The target is a BON domain-containing protein from the Terrabacteria group, and the sequence used may be just one domain of it. The site is a surface of β-strands with adjoining loops. The binder is a nanobody, numbered sequentially along its chain rather than by an antibody scheme.

Target sequence: MSTYAIRVAGHLDDHWSGRLGGLAITRRADGTTVLTGCLVDQAQLYGVLSGLRDIGATLISLEVGDEVPAD

Starting nanobody: QVQLVESGGGSVQAGGSLRLSCAASGSTSSIIYTGWYRQAPGKQRELVAAISSDGRTGYADFVKGRFTISRDNAKNTVYLQMNSLKPEDTAVYYCKATALSDDPDHLLASYWGQGTQVTVSS

Predicted structure:
């Protein structure tokens, strides 16, 4: 698993978290949203990115942090 | 900002057990990841185990089955239960937390504890 921060334009409703890999949703004062948390593998990451595309969210940036073998 | 304090290290004989604690303070609600790392003299720091804020865990291959990571959210504390210890487990054990940062250029920030010594004698 790896830690991610995904920044998108606009504000997302907190209810999207379950459909976006369970990532925590933080709305910023600058009008962007950051999704943060851990994802188990690349397939889950691309699933989250696909979900963001499906709801029309504009990706601004993606940051990856810690990498850990998942159980 | 997040501060981490490790405790629970010490000396044990091979086959023994220790429980390490990593107590977090400060902006603890922003933490998304806590990991245990270890560093033996002359070696690079290496991952031991980690736990995500949603409770998923991961283990390095060399410790799988012997160590268990867990979290007590009420105490903001992450534990590493270390069983069946071997002399090669001798190292300084460090706690690391990754949290959402306020920095517009870096969304993730990392924080480290000062470490706790674990010594396993044969």

All structures and outcomes here are computed, not measured, and real binding may differ. Mutations are always in the binder, and each mutant is built on the running best and compared with it.

## Mutant 1

Problem: Does T57→L weaken the interaction?

Solution: No, the predicted interaction is essentially unaffected. In CDR2, threonine only grazes target M1 and D71, and leucine grazes M1 alone, so the greasier side chain finds little to bury. The starting design stays.

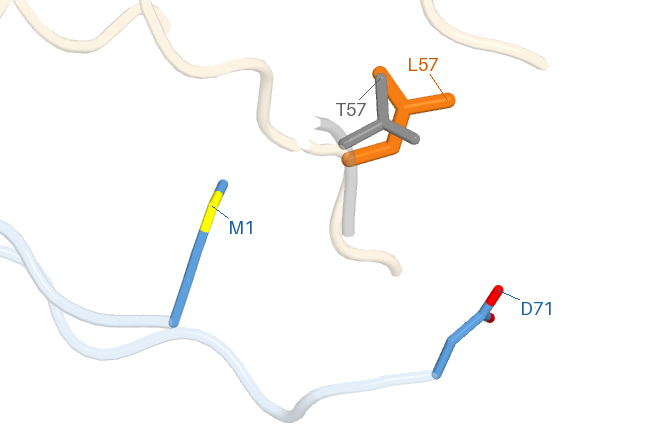
T57→L near target M1 and D71, with the old side chain in gray, the new one in orange and target residues in blue. Throughout, dashed lines are the polar contacts of just the one model drawn; the description keeps to bonds found in a majority of the models.

## Mutant 2

Problem: Is I32→V better, worse or the same for binding?

Solution: About the same, as modelled. Valine is a carbon shorter but rests on the same target residues, T3, T36 and G37, so this CDR1 position seems to tolerate the trim. Isoleucine stays.

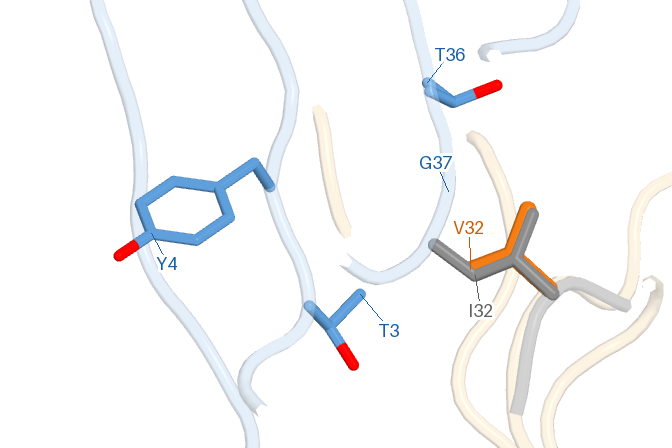
I32→V beside target T3, T36 and G37.

## Mutant 3

Problem: How does T57→K/T98→V bind compared with the running best?

Solution: It is predicted to bind more weakly. K57 gains a backbone hydrogen bond with target D71. In CDR3, valine lacks the hydroxyl that bonded T98 to target D66, and only brushes T3 and D66. That loss may matter, though either mutation could be responsible. Both are dropped.

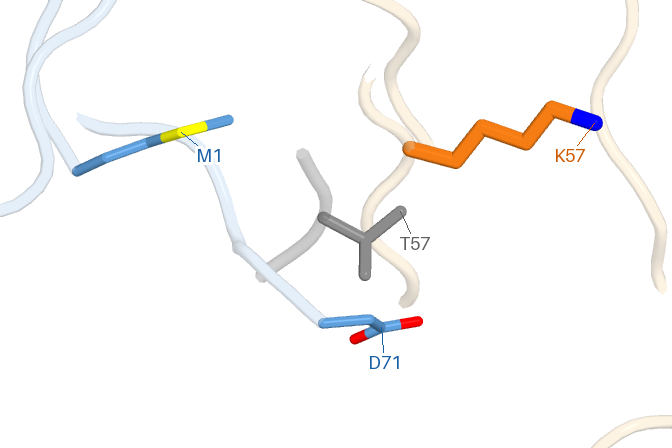
T57→K near target M1 and D71.

## Mutant 4

Problem: What is the likely effect of Y33→K/I51→V/L108→D?

Solution: Likely a large loss in binding, and the model cannot place the binder reliably. Previously, Y33 in CDR1 lay against target T3, D66 and V68, while I51 in CDR2 grazed M1. L108 in CDR3 lay against target A5 and E63, and an aspartate there might repel E63. With no dependable structure, the cause stays open. None is kept.

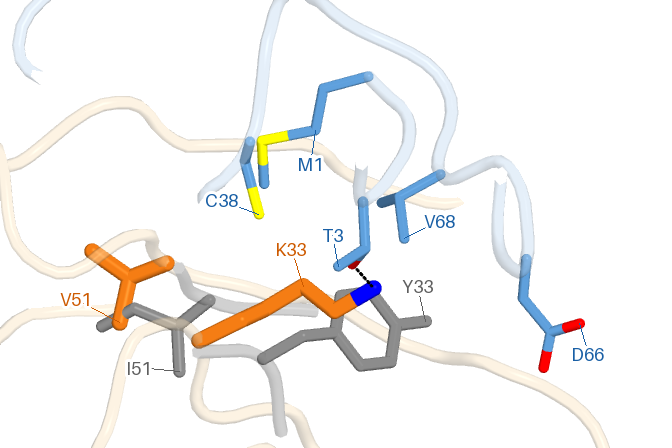
Y33→K and I51→V, with target M1, T3, C38, D66 and V68.

## Mutant 5

Problem: Would S52→L/T98→F make the binder better?

Solution: Probably, yes. F98 gives up threonine's hydrogen bond but spreads its ring over target T3, G65 and D66, and binder Y33 now bonds to D66. In CDR2, L52 keeps serine's contact with target C38 but loses M1. Glycine's missing side chain plausibly leaves room for the ring, although neither mutation is isolated. This becomes the running best.

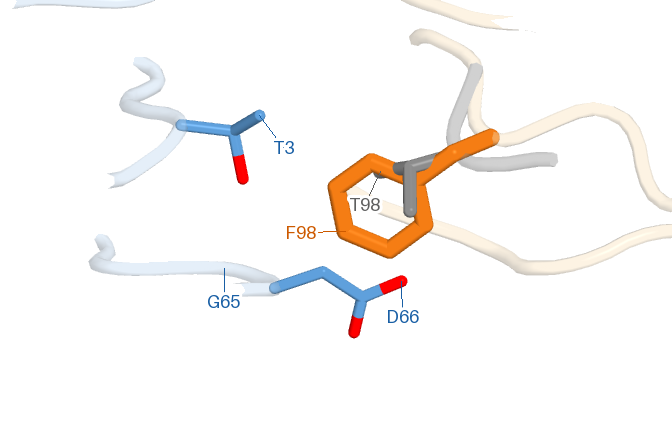
T98→F against target T3, G65 and D66.

## Mutant 6

Problem: Does G58→Q/Y59→I/D102→E weaken the interaction?

Solution: Yes, it is predicted to. In CDR2, glycine's light touch gives way to a glutamine that meets target P69 and bonds to D71's backbone, while I59 loses tyrosine's faint contact with both. In CDR3, E102 makes a backbone hydrogen bond to target R28, which aspartate only grazed. These mostly added contacts do not explain the decline. All are discarded.

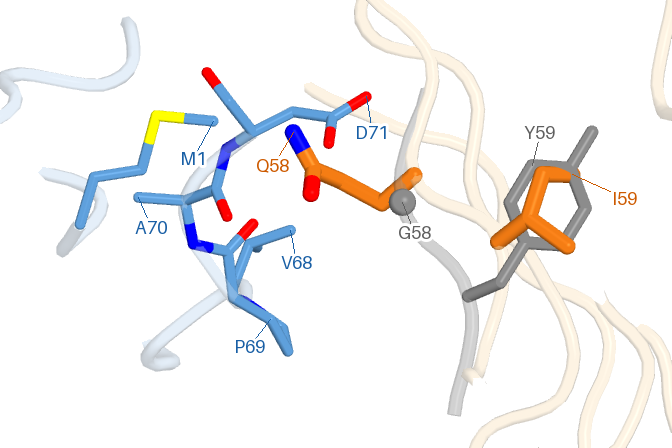
G58→Q and Y59→I near target V68, P69, A70 and D71.

## Mutant 7

Problem: Is I32→L/L100→M better, worse or the same for binding?

Solution: Worse, by prediction. Position 32 still meets target T3, T36 and G37, and position 100 in CDR3 still meets T26, V34 and T36. However, binder S101 loses its backbone hydrogen bond to target R28. Either new shape may fit less snugly despite similar hydrophobicity. Neither is kept.

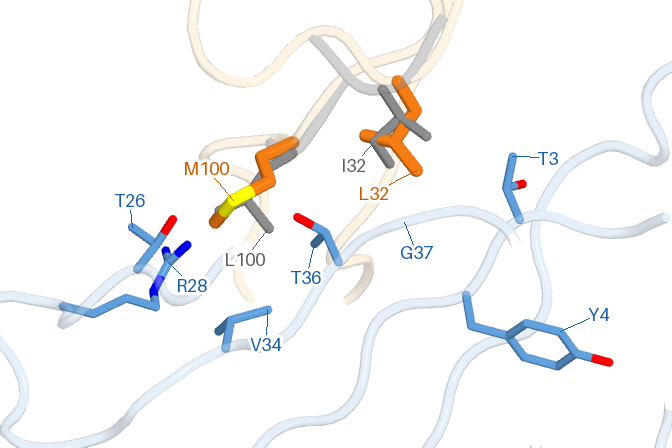
L100→M and I32→L beside target T3, T26, V34, T36 and G37.

## Mutant 8

Problem: How does T57→I bind compared with the running best?

Solution: It is expected to bind more tightly. The contacts do not show why: T57 has a backbone hydrogen bond with target D71 in the running best, whereas I57 merely skims P69 and D71. Isoleucine is both hydrophobic and β-branched, which might steady CDR2, though leucine was tried on a different background. I57 is carried forward.

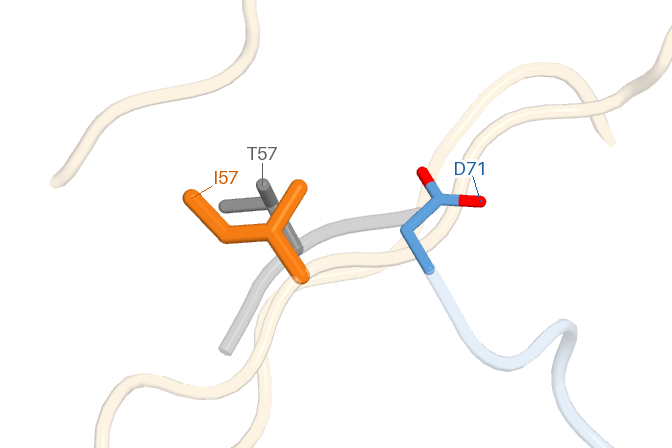
T57→I near target D71.

## Mutant 9

Problem: What is the likely effect of G58→V/D103→A/P104→Y?

Solution: Likely a loss in binding. V58 settles against target V68 and P69, where glycine made little contact. In CDR3, A103 newly brushes target R28, Y104 loses proline's light touch on R7, and S101 loses its bond to R28. Replacing a glycine and a proline may disturb the binder's backbone. The running best stands.

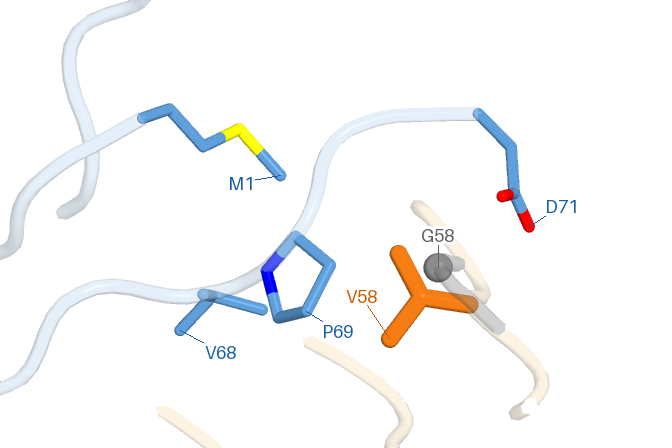
G58→V near target V68, P69 and D71.

## Mutant 10

Problem: Would A99→V make the binder better?

Solution: Probably not; it looks unchanged. Neither residue at this CDR3 position makes lasting contact with the target, so the added bulk presumably has nothing to grip. Alanine stays.

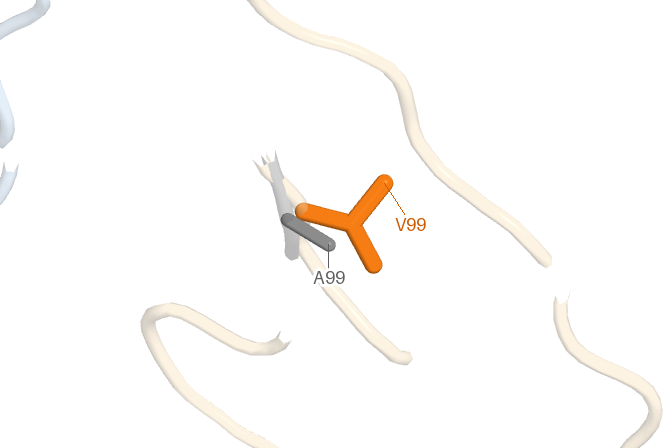
A99→V, with no target residue close enough to draw.

## Mutant 11

Problem: Does F98→Y weaken the interaction?

Solution: Yes, predicted binding falls sharply. Tyrosine hydrogen-bonds to the side chain and backbone of target D66, but its ring leaves T3. Binder Y33 also loses T3 and its own bond to D66, and I32 loses target G37. The added hydroxyl appears to unsettle a well-fitted cluster. Phenylalanine stays.

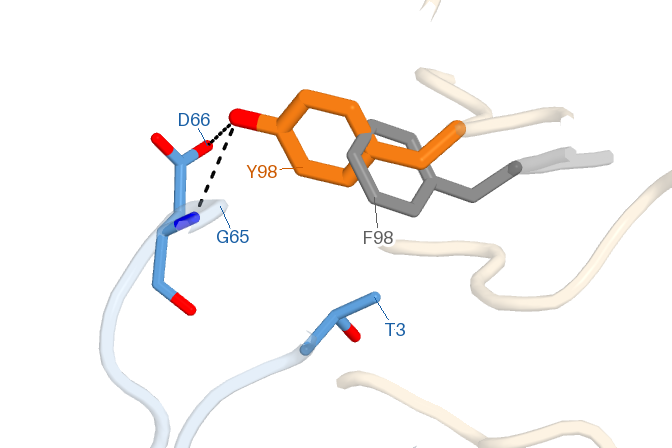
F98→Y beside target T3, G65 and D66.

## Mutant 12

Problem: Is S29→D/Y59→R/S101→G better, worse or the same for binding?

Solution: Better, as computed. R59 keeps tyrosine's backbone hydrogen bond to target D71 and adds a salt bridge with it. Position 29 in CDR1 stays off the target, and G101 only grazes R28, where serine had a backbone bond. The charge pairing is a plausible cause, but is not tested alone. All three mutations join the running best.

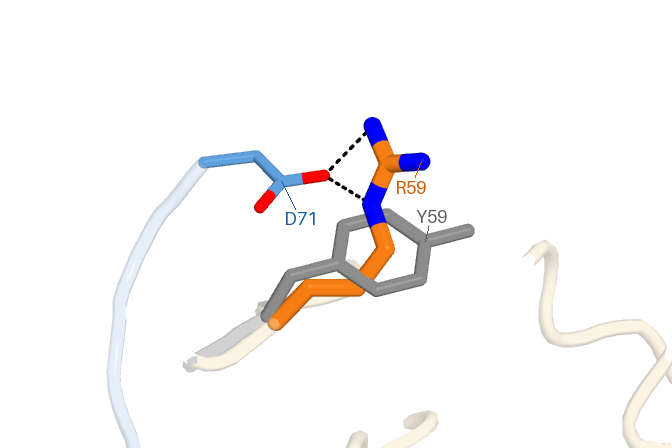
Y59→R beside target D71.

## Mutant 13

Problem: How does I32→V/R56→L bind compared with the running best?

Solution: It is modelled to bind more weakly. V32 keeps target T3 and G37 but loses T36. In CDR2, leucine cannot replace arginine's hydrogen bond to the backbone of target C38, and makes no lasting contact. Since I32→V alone was neutral earlier, R56→L is the likelier cause, though the background has changed. Both are dropped.

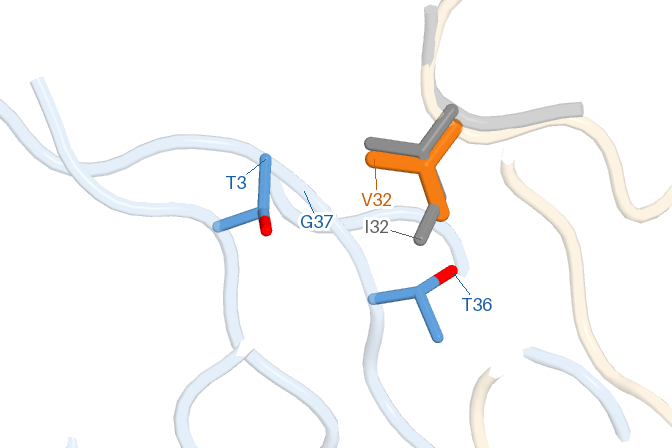
I32→V beside target T3, T36 and G37.

## Mutant 14

Problem: What is the likely effect of L108→F?

Solution: Likely no real change. Phenylalanine reaches beyond target A5 and E63 to Y4, V64 and G65, but leucine's backbone hydrogen bond to E63 disappears. The gain and loss may cancel. Leucine stays.

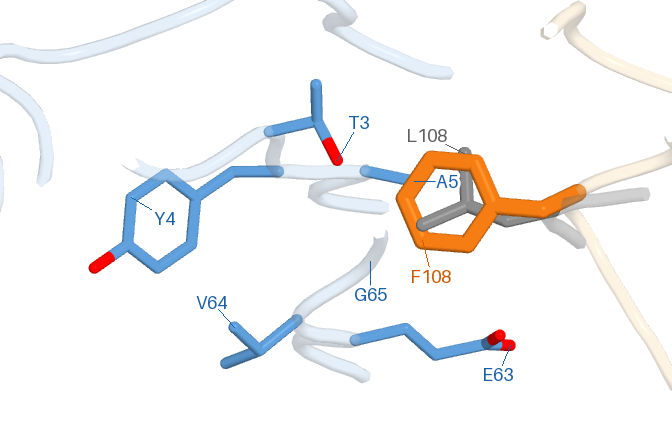
L108→F along target Y4, A5, E63, V64 and G65.

## Mutant 15

Problem: Would Y33→W/D102→N make the binder better?

Solution: Probably not; it looks unchanged. Tryptophan still covers target D66 and V68, and hydrogen-bonds to T3 instead of D66, so another aromatic donor seems acceptable. N102 just brushes target R28, as aspartate did. Neither is adopted.

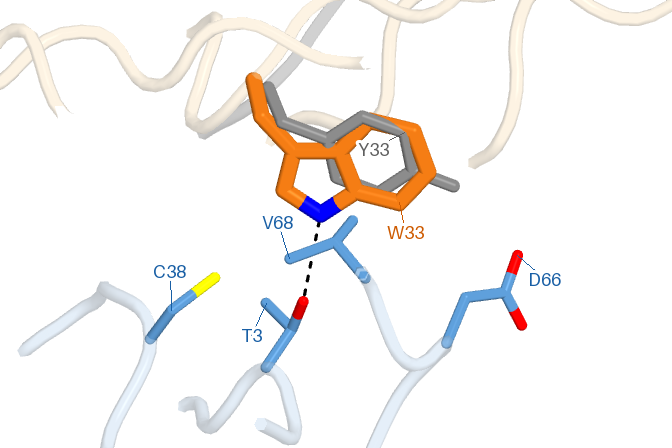
Y33→W beside target T3, D66 and V68.

## Mutant 16

Problem: Does G58→A/L100→Y weaken the interaction?

Solution: Yes, the predicted loss is large. A58 presses on target P69, which glycine only skimmed. Y100 keeps leucine's partners and adds a hydrogen bond to target R28. But binder I57 and R59 lose their backbone bonds to D71, and L107 leaves target R7. Extra bulk at either position may shift the binder. Both are discarded.

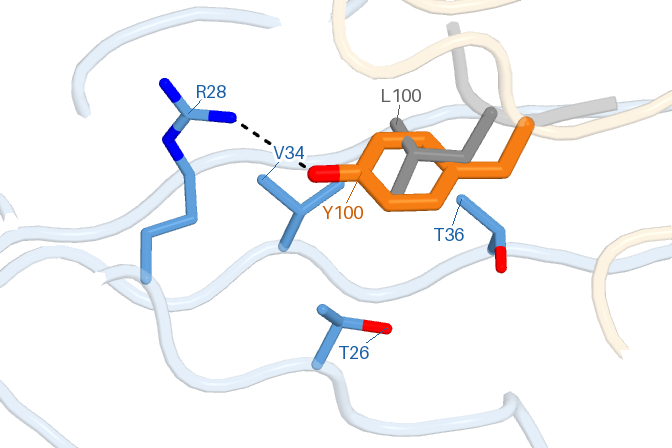
L100→Y beside target T26, R28, V34 and T36.

## Mutant 17

Problem: Is L100→W better, worse or the same for binding?

Solution: Much worse, according to the model. Tryptophan keeps target T26 and T36 but loses V34. Binder L107 also leaves V34, and L108 loses its backbone bond to target E63. The large ring probably pushes CDR3 out of place, consistent with leucine's size and shape suiting this spot. Leucine stays.

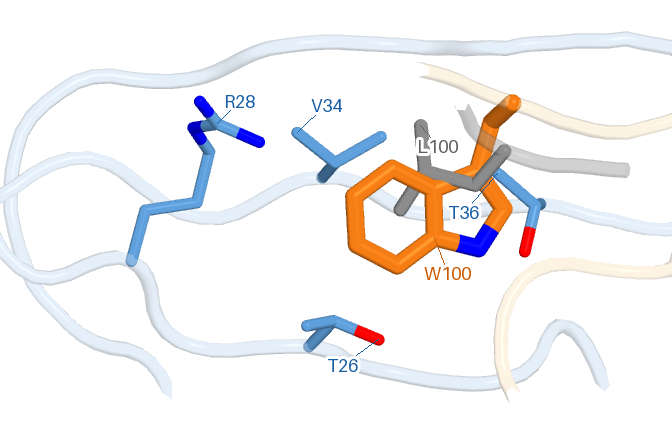
L100→W beside target T26, R28, V34 and T36.

## Mutant 18

Problem: How does Y33→R/L108→I bind compared with the running best?

Solution: It is predicted to bind far more weakly. R33 keeps target V68 and bonds to D66's backbone, but forms no salt bridge and leaves T3, as does binder F98. I108 retains leucine's contacts and adds target T3, Y4 and V64. Losing the ring at 33 is a reasonable suspect, as in the lysine mutant, but position 108 changed both times. Neither is kept.

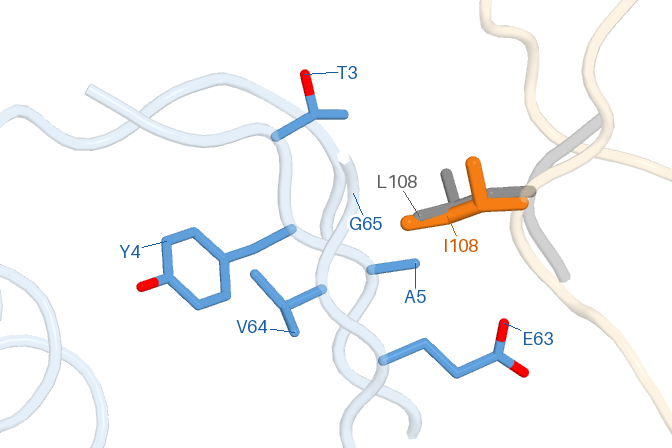
L108→I along target T3, Y4, A5, E63 and V64.

## The final design

The overall best is mutant 12, carrying S29→D/S52→L/T57→I/Y59→R/T98→F/S101→G. It is predicted to bind far better than the starting design, with a confidently modelled interface.

Final nanobody: QVQLVESGGGSVQAGGSLRLSCAASGSTDSIIYTGWYRQAPGKQRELVAAILSDGRIGRADFVKGRFTISRDNAKNTVYLQMNSLKPEDTAVYYCKAFALGDDPDHLLASYWGQGTQVTVSS

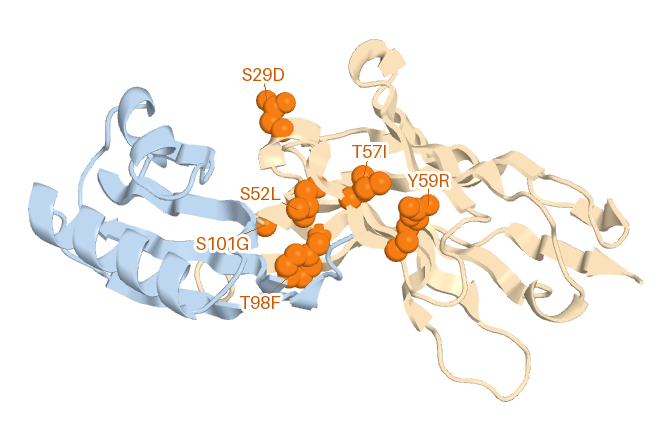
The final complex, with the target in pale blue, the binder in pale orange and side chains that differ from the start as orange spheres.

## What this target wants

On the strands, the predictions favor closely fitted hydrophobic side chains. Binder F98 covers target T3, G65 and D66, alongside an aromatic hydrogen-bond donor at 33, tyrosine or tryptophan. Leucine suits position 100, over target T26, V34 and T36, and isoleucine or valine suits 32. L107 and L108 lie on target A5 and bond through their backbones to E63, with phenylalanine tolerated at 108.

Around the edges, the favored design pairs binder K96 with target D66, and binder R59 and K64 with target D71. Binder L52 rests on target C38, and R56 bonds to that residue's backbone. Isoleucine is preferred at 57, for reasons the contacts leave unclear.

The predictions argue most clearly against tyrosine at 98 and tryptophan at 100. More tentatively, since these changes came with others, they discourage methionine or tyrosine at 100, a positive charge at 33, and replacing R56 or G58. Added hydrogen bonds often accompany weaker predicted binding here, so a new contact is best judged alongside what it displaces.